Target, large ribosomal subunit protein mL49 from Agaricomycetes (possibly one domain of it): MASPTTASIQPLKQLPYLIRRNANSNLPVYTDIRNAGTRHLLNVRNVEGDIDALARDISSSLFPANTSEATKMRIHTIRSRHLVIQGGRWKNEVMDWLQKRGF

Starting antibody Fv, with VH and VL each numbered sequentially: VH: EVQLVESGGGLVKPGGSLRLSCAASGFTFSNYWMHWVRQTPEKRLEWVATISASSYLIYFPDSVKGRFTISRDNAKNSLYLQMNSLRAEDTAVYYCARDAKSVTGSRGGGMDVWGQGTTVTVSS VL: DIVMTQTPLSLSVTPGQPASISCKSSQRLQYGDDDDDLNWYLQKPGQSPQLLIYYASKRFSGVPDRFSGSGSGTDFTLKISRVEAEDVGVYYCMQDLTSPYTFGGGTKVEIK

Structure prediction before any mutation:
Amino acid sequence: MASPTTASIQPLKQLPYLIRRNANSNLPVYTDIRNAGTRHLLNVRNVEGDIDALARDISSSLFPANTSEATKMRIHTIRSRHLVIQGGRWKNEVMDWLQKRGF
Amino acid sequence: EVQLVESGGGLVKPGGSLRLSCAASGFTFSNYWMHWVRQTPEKRLEWVATISASSYLIYFPDSVKGRFTISRDNAKNSLYLQMNSLRAEDTAVYYCARDAKSVTGSRGGGMDVWGQGTTVTVSS
Amino acid sequence: DIVMTQTPLSLSVTPGQPASISCKSSQRLQYGDDDDDLNWYLQKPGQSPQLLIYYASKRFSGVPDRFSGSGSGTDFTLKISRVEAEDVGVYYCMQDLTSPYTFGGGTKVEIK
């Protein structure tokens, strides 16, 4: 990734979606555990703008193609505002992914 | 004026296929999720399909999953429903409907624009 | 699947009198601390459905003040404070919280 000490400041990529940090300045990424602990859902909450584009970008780039993780990942939405990711315990990966995109 | 116009309905025999179209005008079609909803002869409303603005997310009820395909062409402001392996219970008036939320962060809910409907009759 | 149960099946109302329609869902229609995902539609004779209320209580643009929605959780009500001739038709509640999205069976409102 580009260093902040380079000769120029790289502009943030303009994305068709926005994820605002919560009141505690944390990314709104939450684990929701169902079925007595056997089903883990990861929520990216209150997505503004094009949540479909967010779903596509995560699906295509969170993990390398043809990995077990990429094959297992399932994404759906609630009310076109909340992204729900299932298939693994990937909170740190999703947080890192968002941070790398300037969120 | 915001408008949706369905076409392509008709009479078809069980096991047949039919393709419905919905022409959109008066709004930025590519910013909106779209739906198909059908109304049976008994006047019951049934949700049939949803497609996201970019076509990446697509949802169906189990009753049509595997038989119906939804698609859109944002350059032509058009929504489509391909219906295969049709059954008598698919007989209905088919509406296309716009989701109230745009991808630019609209706060609306529900389906705020509906077409006039196109009739599909599945009969021997 | 979330089952949406409407009562009554029909209403015959004297003009100017109130009407009340109940919609009960088999599951809560709220995700987290969001509004309830409950919509109301009116289908006038010979027309397609039109949106009246979203999020259980929010009137869609252009809908007269005599229409109000209320309720939360699993119990929802649409009220018409004074029924007018143009209010005749079939009223449907609908949930869009989870797939498959489901409608109530409808309530026919007539003027007597």

All structures and binding changes here were predicted by a computational model, not measured.

## Candidate 1: VH A53S/K101E, VL Y31S

VH Ala53 grazed target Asp52, and VH Lys101 hydrogen-bonded to the target's Arg79 backbone. VL Tyr31 hydrogen-bonded to target Asn43 and lay against Ile78 and His82. The combination was predicted to be deleterious, leaving the starting design as parent. No reliable pose emerged, and no single mutation could be blamed.

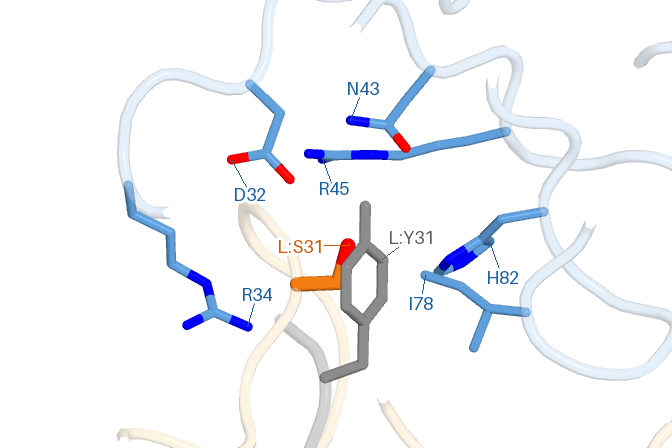
VL Y31S near target Asn43, Ile78 and His82, with the old side chain gray, the new one orange and target residues blue. Dashes in these pictures mark polar contacts in a single prediction; the discussion ignores those that don't recur across predictions.

## Candidate 2: VH W33E/Y56F/L57F

VH Trp33 rested on target Ser80. Along the target helix, VH Tyr56 covered Ala55 and Arg56 and hydrogen-bonded to Ser59, while VH Leu57 touched Asp52 and Ala55. Predicted to be beneficial, this candidate became the parent.

VH Glu33 touched target Arg79 and hydrogen-bonded to Ser80. VH Phe56 lost the hydroxyl's bond but added packing against target Asp52, and VH Phe57 extended to target Ile75, His76 and Thr77. Bridging helix and strand may have helped, though this candidate did not separate the mutations.

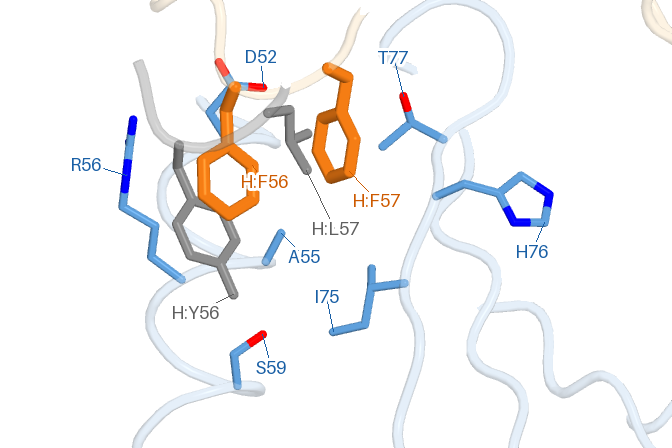
VH Y56F/L57F with target Asp52, Ala55, Arg56 and Ile75 to Thr77.

## Candidate 3: VH S52K

VH Ser52 hydrogen-bonded to target Asp52. Lysine was predicted to be strongly deleterious and gave no dependable pose. Despite its complementary charge, it was probably too long to replace serine's close hydrogen bond.

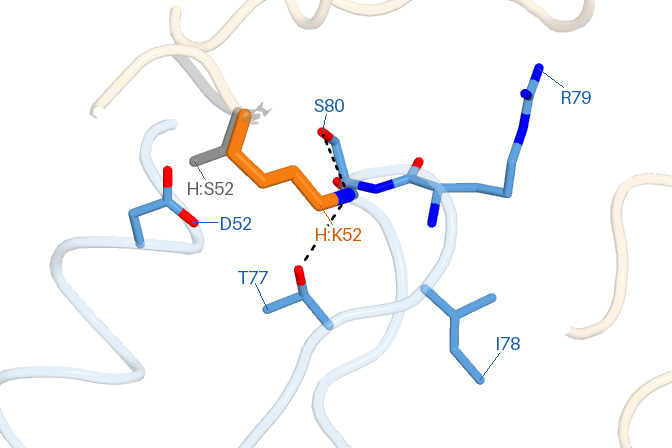
VH S52K with target Asp52, Thr77 and Ser80.

## Candidate 4: VH E33H/K101H, VL L97F

VH Glu33 contacted target Arg79 and Ser80. VH Lys101 now lay against target Glu48 and Ser80, bonding to the Gly49 and Ser80 backbones, while VL Leu97 brushed target Arg45 and Ile78. The prediction for this set was strongly deleterious. Without a trustworthy pose, the cause stayed unclear.

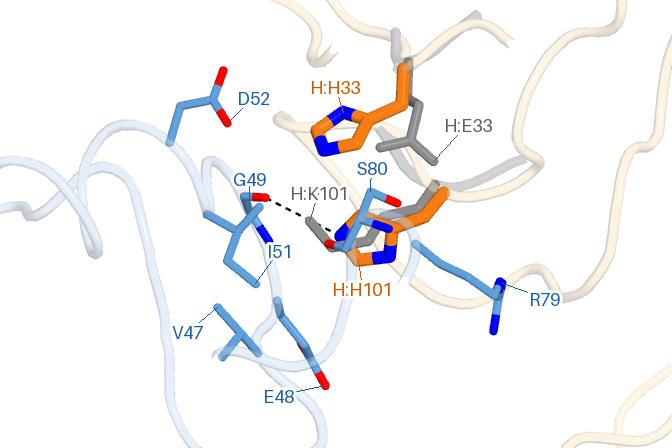
VH E33H/K101H with target Glu48, Gly49, Arg79 and Ser80.

## Candidate 5: VH K101A

This mutation trimmed away the lysine that bonded to the target's Gly49 and Ser80 backbones. On its own, it was predicted to be strongly deleterious. The complex could not be placed confidently, but alanine presumably lacked both the reach and the amino group needed to engage backbone carbonyls.

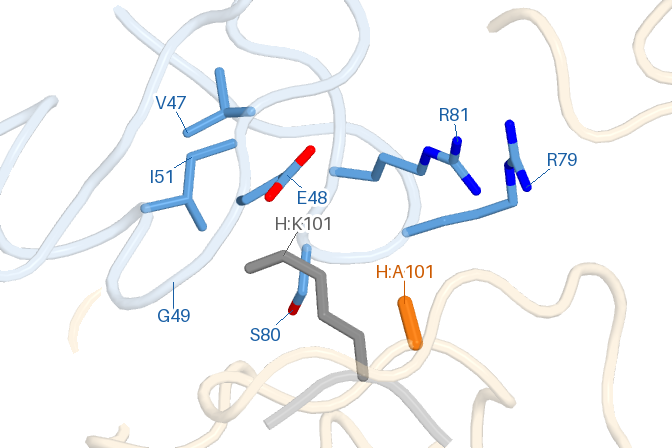
VH K101A with target Glu48, Gly49 and Ser80.

## Candidate 6: VH E33W

VH Glu33 touched target Arg79 and hydrogen-bonded to Ser80. Restoring tryptophan was predicted to be beneficial, and the result became the parent. Its ring lay against target Ile51, Thr77 and Ser80, and VH Phe57 also reached Ile51. This partly nonpolar patch apparently suited an aromatic ring better than a carboxylate. Only VH Y56F/L57F now differed from the start, so that pair accounted for the predicted gain so far.

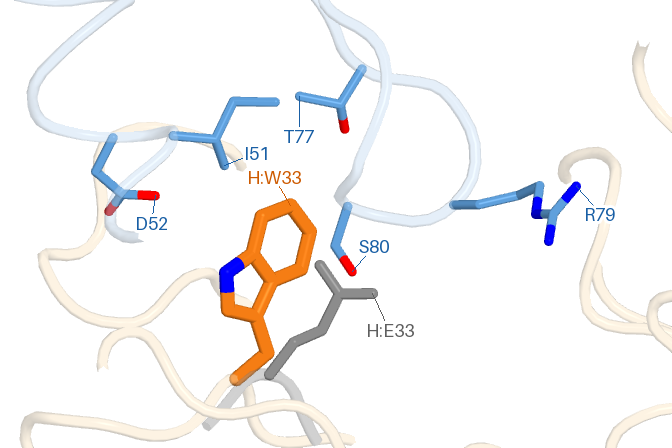
VH E33W with target Ile51, Thr77, Arg79 and Ser80.

## Candidate 7: VH A53N

VH Ala53 scarcely reached target Asp52. Asparagine was predicted to be beneficial and was carried into the new parent. It packed against target Asp52 and hydrogen-bonded to Asp50. The backbones of VH Ser54 and Phe56 gained bonds to target Arg56 and Asp52, respectively, although VH Phe57 left Ile51. An amide donor likely suited this acidic spot and helped seat the CDR-H2 loop.

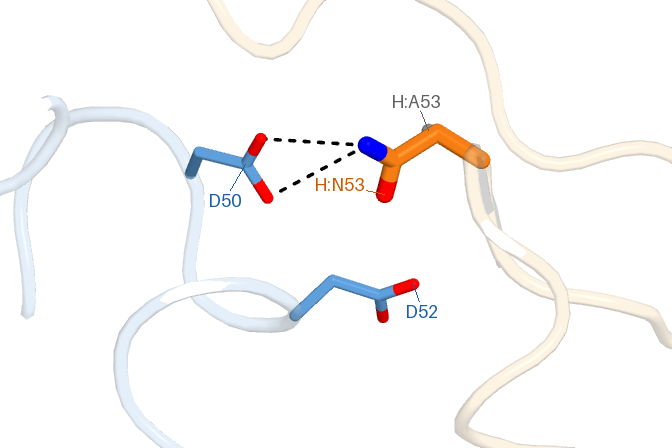
VH A53N with target Asp50 and Asp52.

## Candidate 8: VH S52G/K101R, VL Y31W

VH Ser52 bonded to target Asp52, VH Lys101 to the target's Ser80 backbone, and VL Tyr31 to target Asn43. Together, the replacements were predicted to be strongly deleterious. Those hydrogen bonds disappeared, with glycine and arginine only skimming the target. VL Trp31 packed against target Asn43, Arg45 and Ile78, and VL Asp34 gained a salt bridge to Arg45, but these apparently could not compensate.

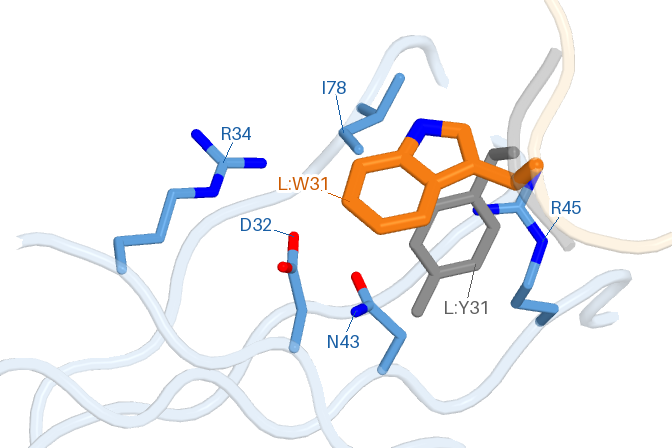
VL Y31W with target Asn43, Arg45 and Ile78, the parent overlaid on the new pose.

## Candidate 9: VH F57N

VH Phe57 spanned the target from Asp52 and Ala55 to Ile75, His76 and Thr77. A strongly deleterious effect was predicted for asparagine. It hydrogen-bonded to target Asp52, but the ring's packing vanished, as did the VH Phe56 backbone bond. Broad nonpolar coverage seemed to matter more here than a polar contact.

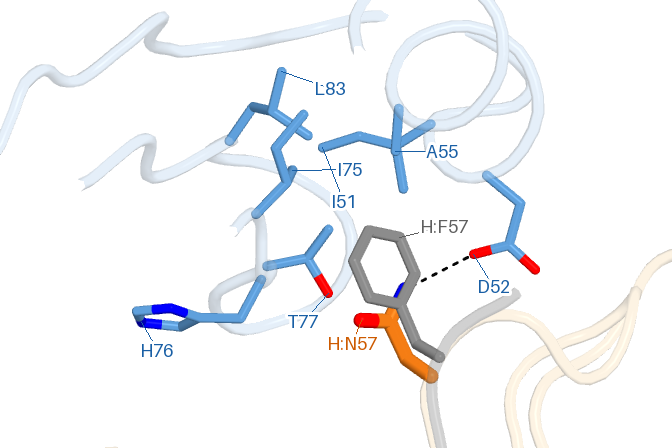
VH F57N with target Asp52, Ala55 and Ile75 to Thr77.

## Candidate 10: VH S54F

VH Ser54 bonded to target Asp52 and Arg56 through both backbone and hydroxyl. Phenylalanine was predicted to be strongly deleterious, and no convincing pose was found. The bulky ring, lacking a hydroxyl, probably disrupted this polar network.

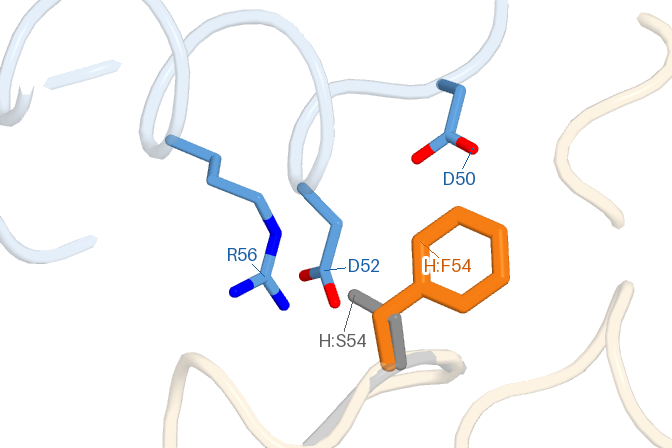
VH S54F overlaid on the parent's pose, with target Asp50, Asp52 and Arg56.

## Candidate 11: VL D96Y

VL Asp96 made only glancing contact with target Arg79. The mutation was predicted to be neutral, and the parent was kept. Tyrosine's contact was just as faint, suggesting that this position contributed little.

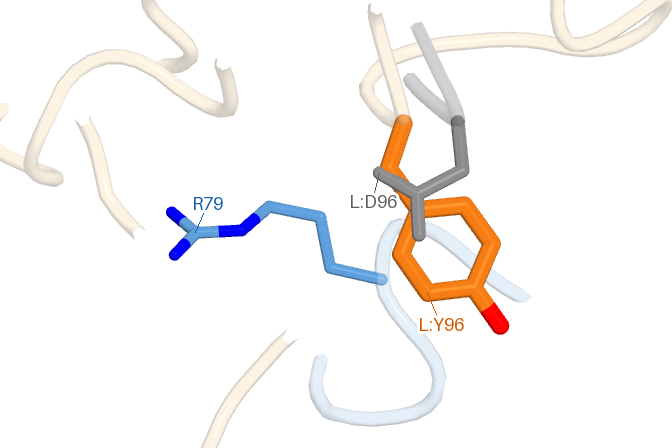
VL D96Y with target Arg79.

## Candidate 12: VH F56D

The VH Phe56 ring lay across target Ala55, Arg56 and Ser59. For aspartate, the prediction was strongly deleterious, with no reliable pose. Tyrosine and phenylalanine had both covered this helix face, so it probably needed a broad ring more than a countercharge for its arginine.

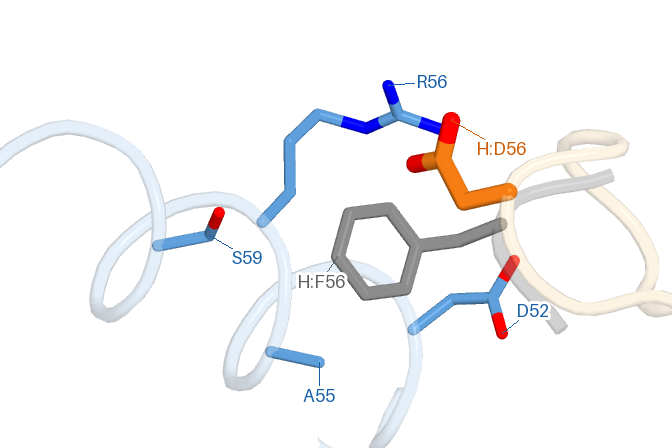
VH F56D overlaid on the parent's pose, with target Ala55, Arg56 and Ser59.

## Candidate 13: VH S52Y

The hydroxyl of VH Ser52 engaged target Asp52. Tyrosine was predicted to be strongly deleterious. It packed widely and bonded to target Thr77 and the Ser80 backbone, but the Asp52 bond was lost, and VH Trp33 no longer packed against Thr77. As with lysine, a large side chain may have crowded a site suited to a small donor.

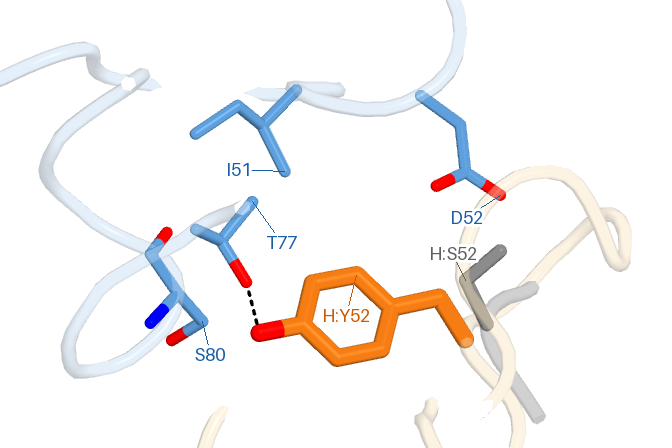
VH S52Y with target Ile51, Asp52, Thr77 and Ser80.

## Candidate 14: VH V103Y

VH Val103 sat against target Asp50. Its replacement was predicted to be deleterious. Tyrosine kept that packing and added a backbone-to-backbone bond, but VH Ser54 and Phe56 lost their respective backbone bonds to target Arg56 and Asp52. The local gain may have come at CDR-H2's expense.

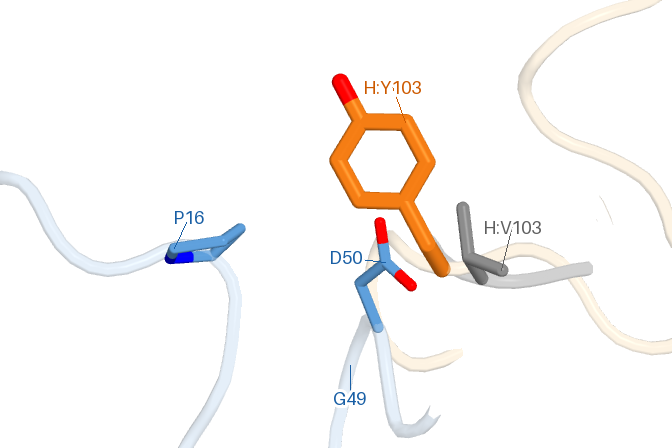
VH V103Y with target Pro16, Gly49 and Asp50.

## Candidate 15: VH S55H/V103Q, VL Y31I

VH Ser55 grazed target Asp52, VH Val103 touched target Asp50, and VL Tyr31 engaged target Asn43, Ile78 and His82. This combination was predicted to be strongly deleterious. VH His55 stayed peripheral, and VH Gln103 added a bond to the target's Ile51 backbone. VL Ile31 hardly reached the target, and the same CDR-H2 bonds disappeared as in candidate 14. Either loss could have contributed.

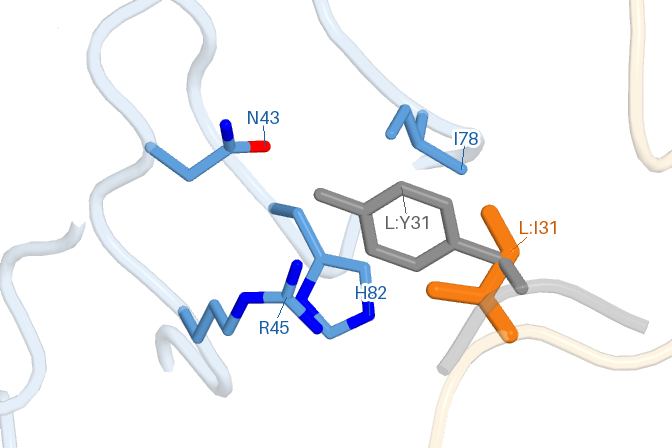
VL Y31I with target Asn43, Arg45, Ile78 and His82.

## What the predictions favored

Candidate 7, carrying VH A53N/Y56F/L57F, was best overall and was predicted to bind far better than the start: VH: EVQLVESGGGLVKPGGSLRLSCAASGFTFSNYWMHWVRQTPEKRLEWVATISNSSFFIYFPDSVKGRFTISRDNAKNSLYLQMNSLRAEDTAVYYCARDAKSVTGSRGGGMDVWGQGTTVTVSS VL: DIVMTQTPLSLSVTPGQPASISCKSSQRLQYGDDDDDLNWYLQKPGQSPQLLIYYASKRFSGVPDRFSGSGSGTDFTLKISRVEAEDVGVYYCMQDLTSPYTFGGGTKVEIK

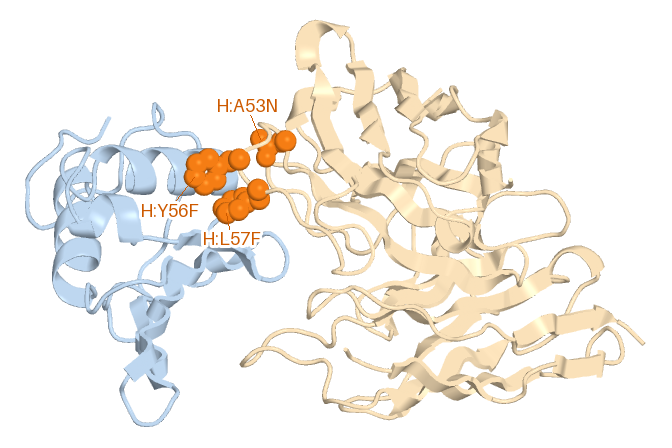
The final complex, with the target pale blue, the binder pale orange and side chains differing from the start as orange spheres.

The predictions favored an interface centered on CDR-H2 and target Asp52. Compact hydrogen-bonding residues suited VH 52 to 54 (serine, asparagine, serine), facing target Asp50, Asp52 and Arg56. Aromatic rings suited the surrounding surface, with VH Phe56 on the helix and VH Phe57 and Trp33 bridging helix and strand.

VH Lys101 was preferred for reaching the target backbone, and VH Tyr59, never varied, bonded to target Thr77. VL Asp37 and Tyr55, also unvaried, held target Arg79. VL Tyr31 supplied both packing and a hydrogen bond, although it was changed only in combinations.

The predictions argued against bulk at VH 52, 54 or 103, small polar or acidic replacements for the VH 33, 56 and 57 rings, and shortening VH Lys101. Added contacts were no advantage when they cost CDR-H2 its hold on the helix.